The target was the DUF968 domain-containing protein from Enterobacterales.

Target sequence: MVKGIITLVGDEAPLAGFMLRPKLQRWESTTYLRWVKTQPCSACGNPADDPHHIINAGLGLGGIGTKTHDLFVIPLCRRCHDELHRDVGGWEQRNGSQLVLLVQFLNRALGIGAIVKA

Starting minibinder: MKEEIKAGLQRFADENGDRLSYETAEKGEVAFFIFTYDDIDVIFLIDGDLANMIPLKQDSPDEPDSFTIVDAIRVSSAEEAVQAMKDVIAENQ

In silico complex, binder last:
């Protein structure tokens, strides 16, 4: 069973006494990303090389220069990852939506205990 | 079930906008919601009839690399999803 310890980096508490609602917090975990790389490529099933942060999914999370949520990754082999970056639309047409693949991957991670209950 | 839960969660977030922030994305039968209240992220994964809620709470400010998933729960209605979120928020204050 993979441990459910997940890293949160760069989060700062709001100032006491003056409360603007914090924007969606960024979640980062190198332990989780390391585990993701051990899983089959979500597109082709070959061994993965990269944790790929989904892009253009409408979550308002930037992908350029920031890795804003490490939970929002799918495992991809280098070839599939390169193909995705060349043509996101065509890739999704052939392999399925990144959002769908992400939700399916996360539900499986829950089912096998990679994301553990408290 | 997706549209019911989505609508309920959106209404709940809108009614509590000063205390909750959220992001959502959807495609086909899949929806993905992330809500943030203080140091708690609550994630809903909805795929047709399957809906899971994953609350994430940082274990300690002194251990920024440590995080506990608090009671990942399957939900089956808008009422259950909203109540589950309220329960997580209440238990972690």

Every structure and binding outcome here came from prediction, not measurement.

## Mutant 1

Four binder mutations came first: Glu23 to Ile, Ala25 to Leu, Leu45 to Tyr and Ile54 to Glu. The first two positions had shared the target's Leu59, while the others met its Leu106 and Leu110, respectively. The predicted loss was large. No reliable complex emerged, though charge beside Leu110 or crowding by larger side chains could have been responsible.

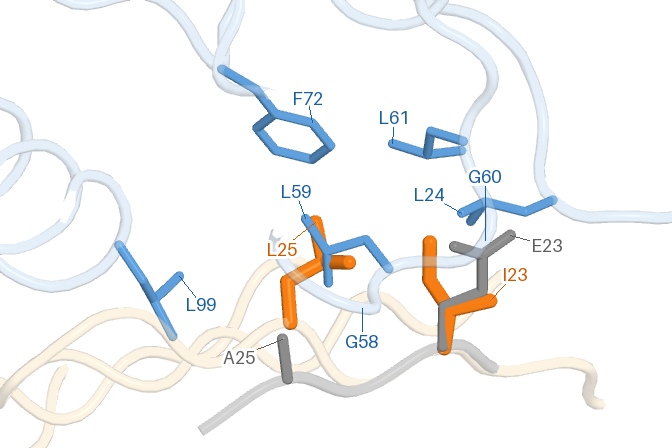
Glu23 to Ile and Ala25 to Leu (old gray, new orange), overlaid on the earlier pose near target Leu24, Leu59 and Leu99 (blue). Here and below, any dashes link polar atoms that lie close in one sampled model; the text follows the consensus of the predictions, so the two can differ.

## Mutant 2

Asp18 to Trp, Arg19 to Trp, Ala31 to Phe and Asp65 to Thr altered binder residues that at most grazed the target. This mutant was far less likely to bind, by the model, and could not be placed reliably. The original contacts offered no explanation.

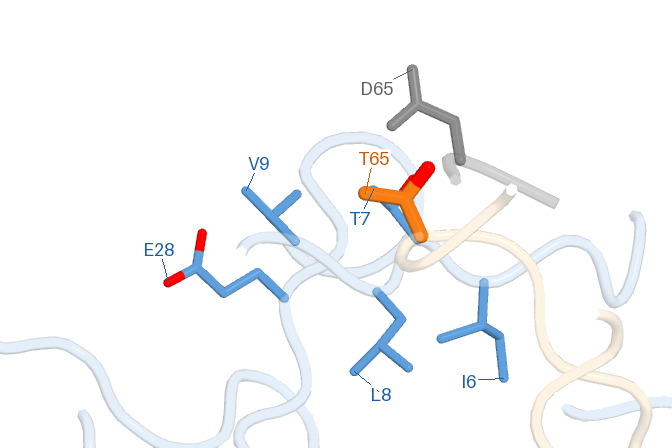
Asp65 to Thr, overlaid on the earlier pose near target Ile6 and Glu28.

## Mutant 3

Gly17 to Pro, Lys27 to Glu and Asp41 to Gln followed. Gly17 had lacked a partner, Lys27 had rested against target Ser97, and Asp41 had brushed target Leu24 and His69. Together they were predicted to boost binding, and the mutant became the working design. In a shifted pose, Glu27 hydrogen-bonded to Ser97 and Gln41 to His69, perhaps helped by glutamine's longer reach.

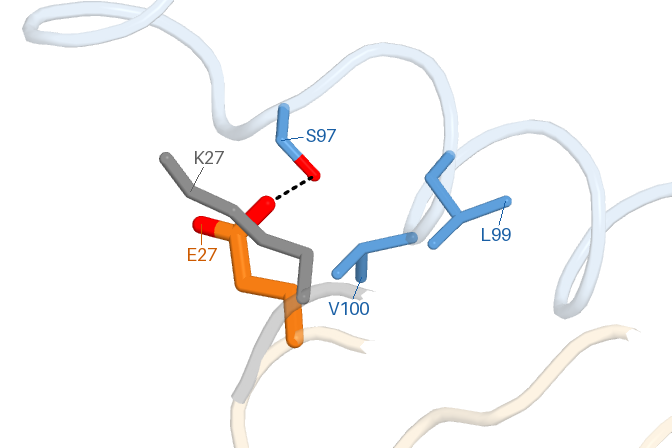
Lys27 to Glu beside target Ser97, Leu99 and Val100.

## Mutant 4

Phe32 to Tyr changed a residue nestled among target Leu59, Phe72, Leu99, Leu102 and Val103. It came with Thr24 to Ile, Asp39 to Asn and Asp59 to Tyr, at binder positions with little or no contact. The result was a far poorer predicted binder. Tyr32 retained only Leu99 and Leu102, suggesting that its hydroxyl suited this hydrophobic patch badly, although it was not tested alone.

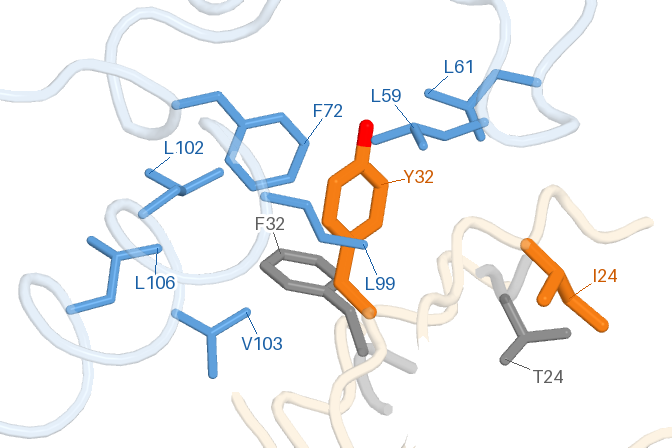
Phe32 to Tyr and Thr24 to Ile near target Leu59, Phe72 and Leu99.

## Mutant 5

Phe32 to Leu was then made alone, against the same five target residues. It brought a predicted gain and was kept. The binder shifted, with Leu32 touching all but Leu102. A smaller side chain that remained hydrophobic probably let the surfaces settle together more comfortably.

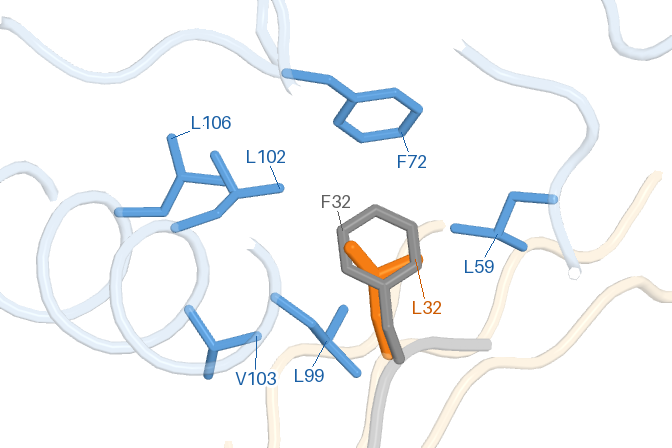
Phe32 to Leu among target Leu59, Phe72, Leu99 and Val103.

## Mutant 6

Ile34 to His and Leu50 to Asn replaced residues touching target Phe72 and Asn107, respectively, while Phe67 to Arg and Ile69 to Val replaced two neighbours of target Trp27. Predicted binding was essentially unchanged, and the working design stood. The Trp27 contacts vanished, but new hydrogen bonds, including His34 to target His69 and Asp47 to target Asn107, may have compensated.

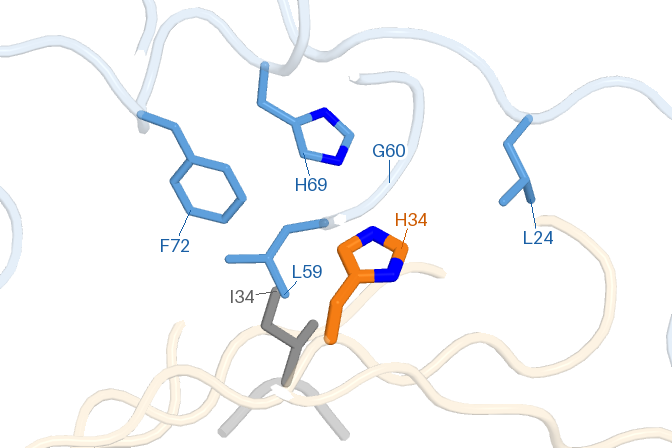
Ile34 to His near target His69 and Phe72.

## Mutant 7

Asp65 to Gly removed a loop side chain lying against target Arg26 and near the like-charged target Glu28. It made little predicted difference and was not retained. Gly65 formed a backbone hydrogen bond with Glu28; this and reduced repulsion possibly balanced the lost packing.

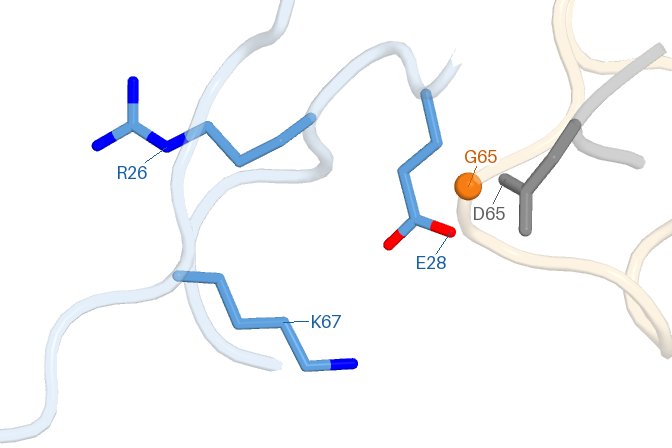
Asp65 to Gly beside target Arg26 and Glu28.

## Mutant 8

This mutant combined Ala25 to Gln, Tyr37 to Trp, Ile69 to Trp and Val70 to Tyr. Ala25 had touched target Leu59 and Leu99, and Ile69 had met target Trp27 and paired with the backbone of target Ala118; the others made little or no contact. The set was predicted to diminish binding. Gln25 and Trp69 gained contacts with target Gly58 and Leu71, respectively, but the Ala118 bond disappeared, perhaps because added bulk displaced the strand.

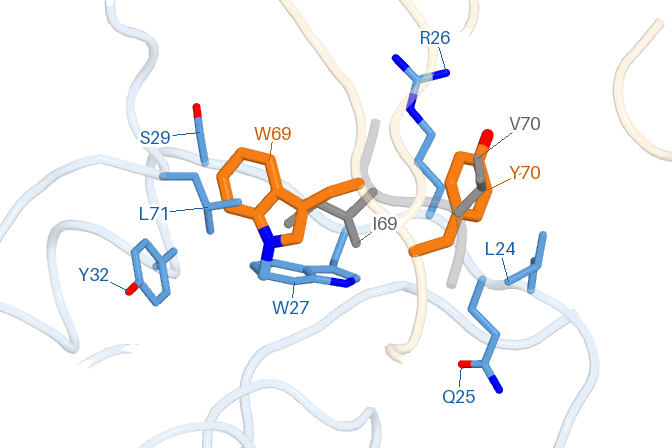
Ile69 to Trp and Val70 to Tyr near target Trp27 and Leu71, with the old binder overlaid on the new pose.

## Mutant 9

Next came Glu23 to Phe, Thr36 to Val, Pro55 to Ala and Ser76 to Asn. Only Glu23 had reached the target, grazing Leu59. A large predicted gain followed, and all four entered the working design. Phe23 lay against target Arg21, Leu24 and Leu59, Val36 brushed Leu24, and Leu32 reached target Leu102. An aromatic ring plausibly covered the leucines better than a carboxylate, but its contribution was not isolated.

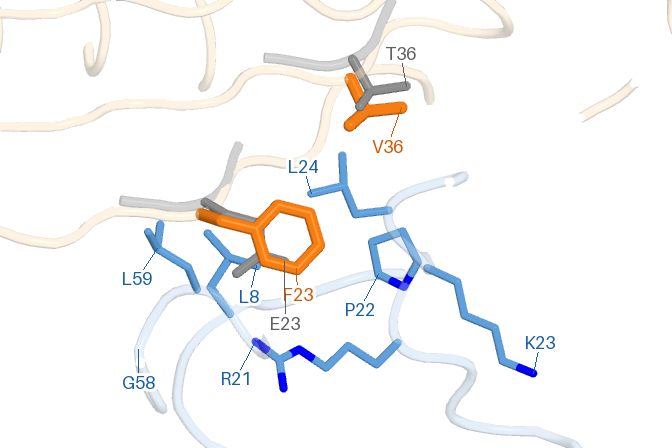
Glu23 to Phe and Thr36 to Val near target Arg21, Leu24 and Leu59.

## Mutant 10

Leu45 to Tyr, Ile54 to Val, Pro64 to His and Phe67 to Trp were made together. On the target, Leu45 had contacted Val103, Leu106 and Asn107; Ile54 had met Leu71, Leu110 and Ile115; and the other two shared Gln25. The model judged binding much less likely. Tyr45 kept only Leu106, Val54 kept only Ile115, and position 64 lost its backbone hydrogen bond. Thinner hydrophobic packing was a plausible cause.

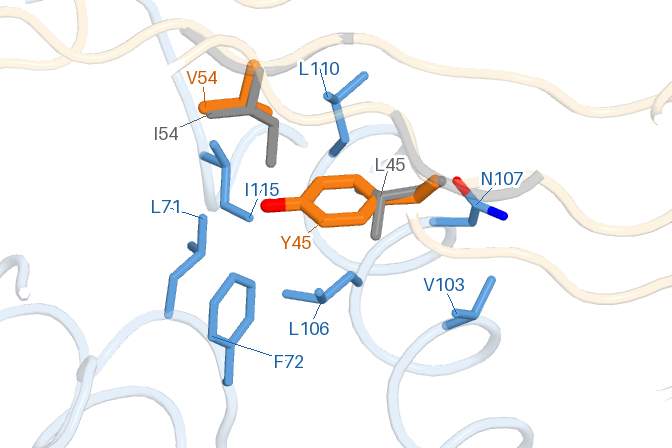
Leu45 to Tyr and Ile54 to Val near target Leu106, Leu110 and Ile115.

## Mutant 11

Leu45 to Gly alone removed the side chain facing target Val103 and Leu106. Predicted binding held steady, and leucine was retained. Gly45 made only marginal contact, but binder Ile43 and Ala72 reached target Leu71 and Leu110, possibly making up the difference.

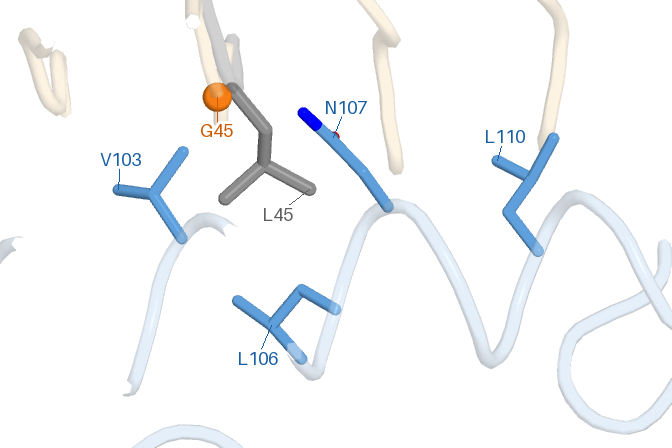
Leu45 to Gly opposite target Val103, Leu106 and Asn107.

## Mutant 12

Glu27 to Lys reverted a residue that bonded to target Ser97 and touched target Val100. The reversion was about neutral in the model and was set aside. Lys27 kept the Val100 contact without the hydrogen bond, implying that this bond mattered little.

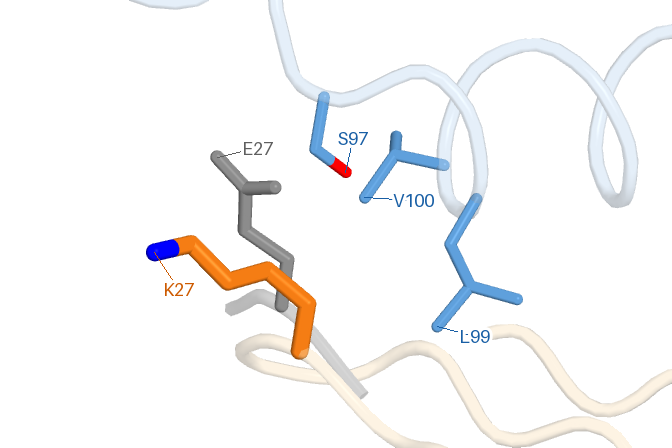
Glu27 to Lys beside target Ser97 and Val100.

## Mutant 13

Leu32 to Lys changed the residue facing the target's cluster around Leu59, Phe72 and Leu99. This single mutation was predicted to diminish binding sharply. No dependable pose was found, probably because burying a charge among nonpolar side chains is costly.

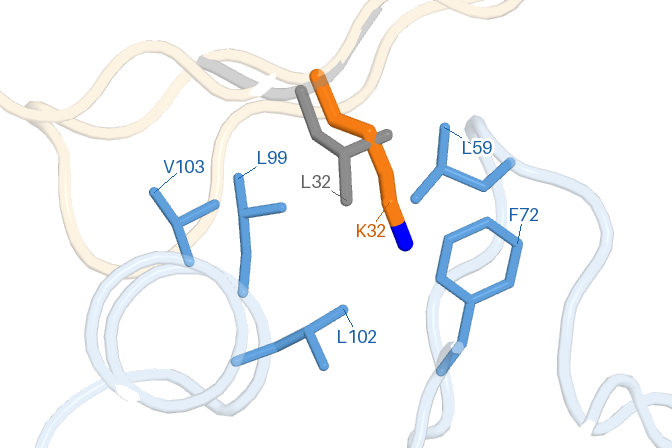
Leu32 to Lys, overlaid on the earlier pose among target Leu59, Phe72 and Leu99.

## Mutant 14

Pro17 to Met altered a loop residue with no lasting target contact. It gave a comparable predicted binder and was not adopted. Met17 also found no partner, suggesting that proline was not specifically needed.

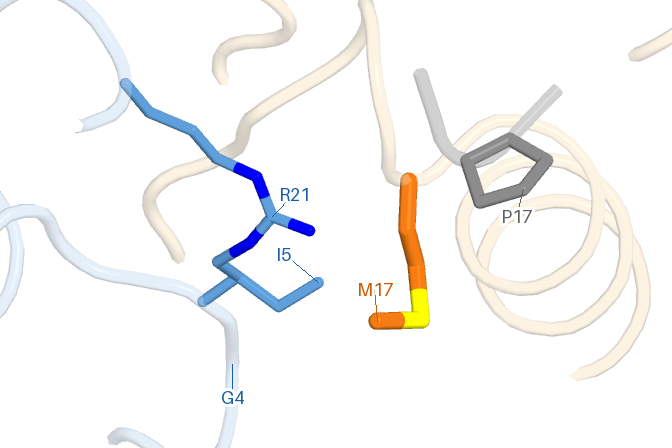
Pro17 to Met with target Gly4, Ile5 and Arg21.

## Mutant 15

Ser21 to Asp, Glu26 to Lys and Gln41 to Ala were combined. Ser21 had touched target Pro22, Glu26 had grazed target Leu99, and Gln41 had hydrogen-bonded to the target's His69 and Gln25 backbone. The outcome was a predicted loss. Asp21 scarcely reached Pro22, and Ala41 made neither bond. Losing the glutamine amide may have loosened this region, though the other mutations could have contributed.

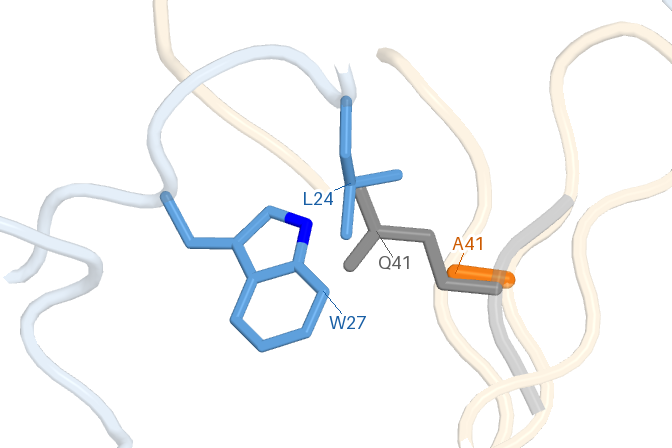
Gln41 to Ala near target Leu24 and Trp27, with the old binder overlaid on the new pose.

## Mutant 16

Ala25 to Lys and Leu32 to Gln changed two partners of target Leu59 and Leu99. They came with Asp47 to Asn, at a marginal contact, and Phe67 to Leu, beside target Gln25 and Trp27. This was a much poorer predicted binder. Leu67 kept its neighbours, but Lys25 left both leucines and Gln32 held only Leu59, again suggesting that this patch disfavored polarity.

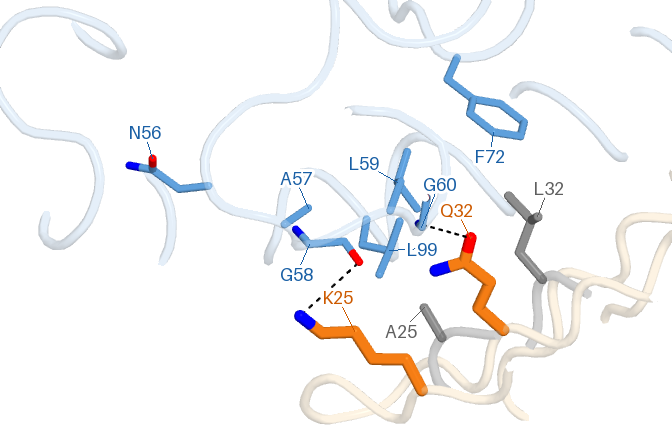
Leu32 to Gln and Ala25 to Lys near target Leu59, Phe72 and Leu99.

## The resulting design

Mutant 9 was the best overall and a far better predicted binder than the start. It carried Gly17 to Pro, Glu23 to Phe, Lys27 to Glu, Phe32 to Leu, Thr36 to Val, Asp41 to Gln, Pro55 to Ala and Ser76 to Asn.

Final sequence: MKEEIKAGLQRFADENPDRLSYFTAEEGEVALFIFVYDDIQVIFLIDGDLANMIALKQDSPDEPDSFTIVDAIRVNSAEEAVQAMKDVIAENQ

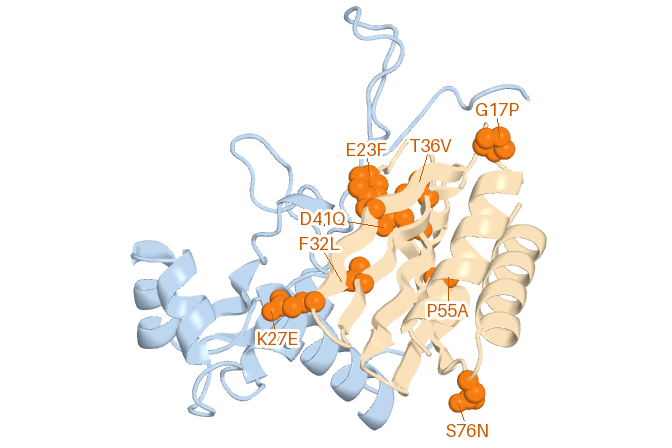
The final complex, with the target pale blue, the binder pale orange and mutated side chains as orange spheres.

The predictions favored a hydrophobic sheet face covering the target's Leu59, Phe72 and helical residues from Leu99 to Leu110. The clearest preference was for leucine at binder position 32. Evidence from combined mutations also supported an aromatic ring at 23, a small residue at 25, hydrogen-bonding glutamine at 41 and isoleucine at 54. Binder positions 17, 27, 45 and 65 each tolerated a single replacement. The model disfavored charge at 32 and, less certainly, neutral polar groups there, tyrosine at 45 and added bulk at 25.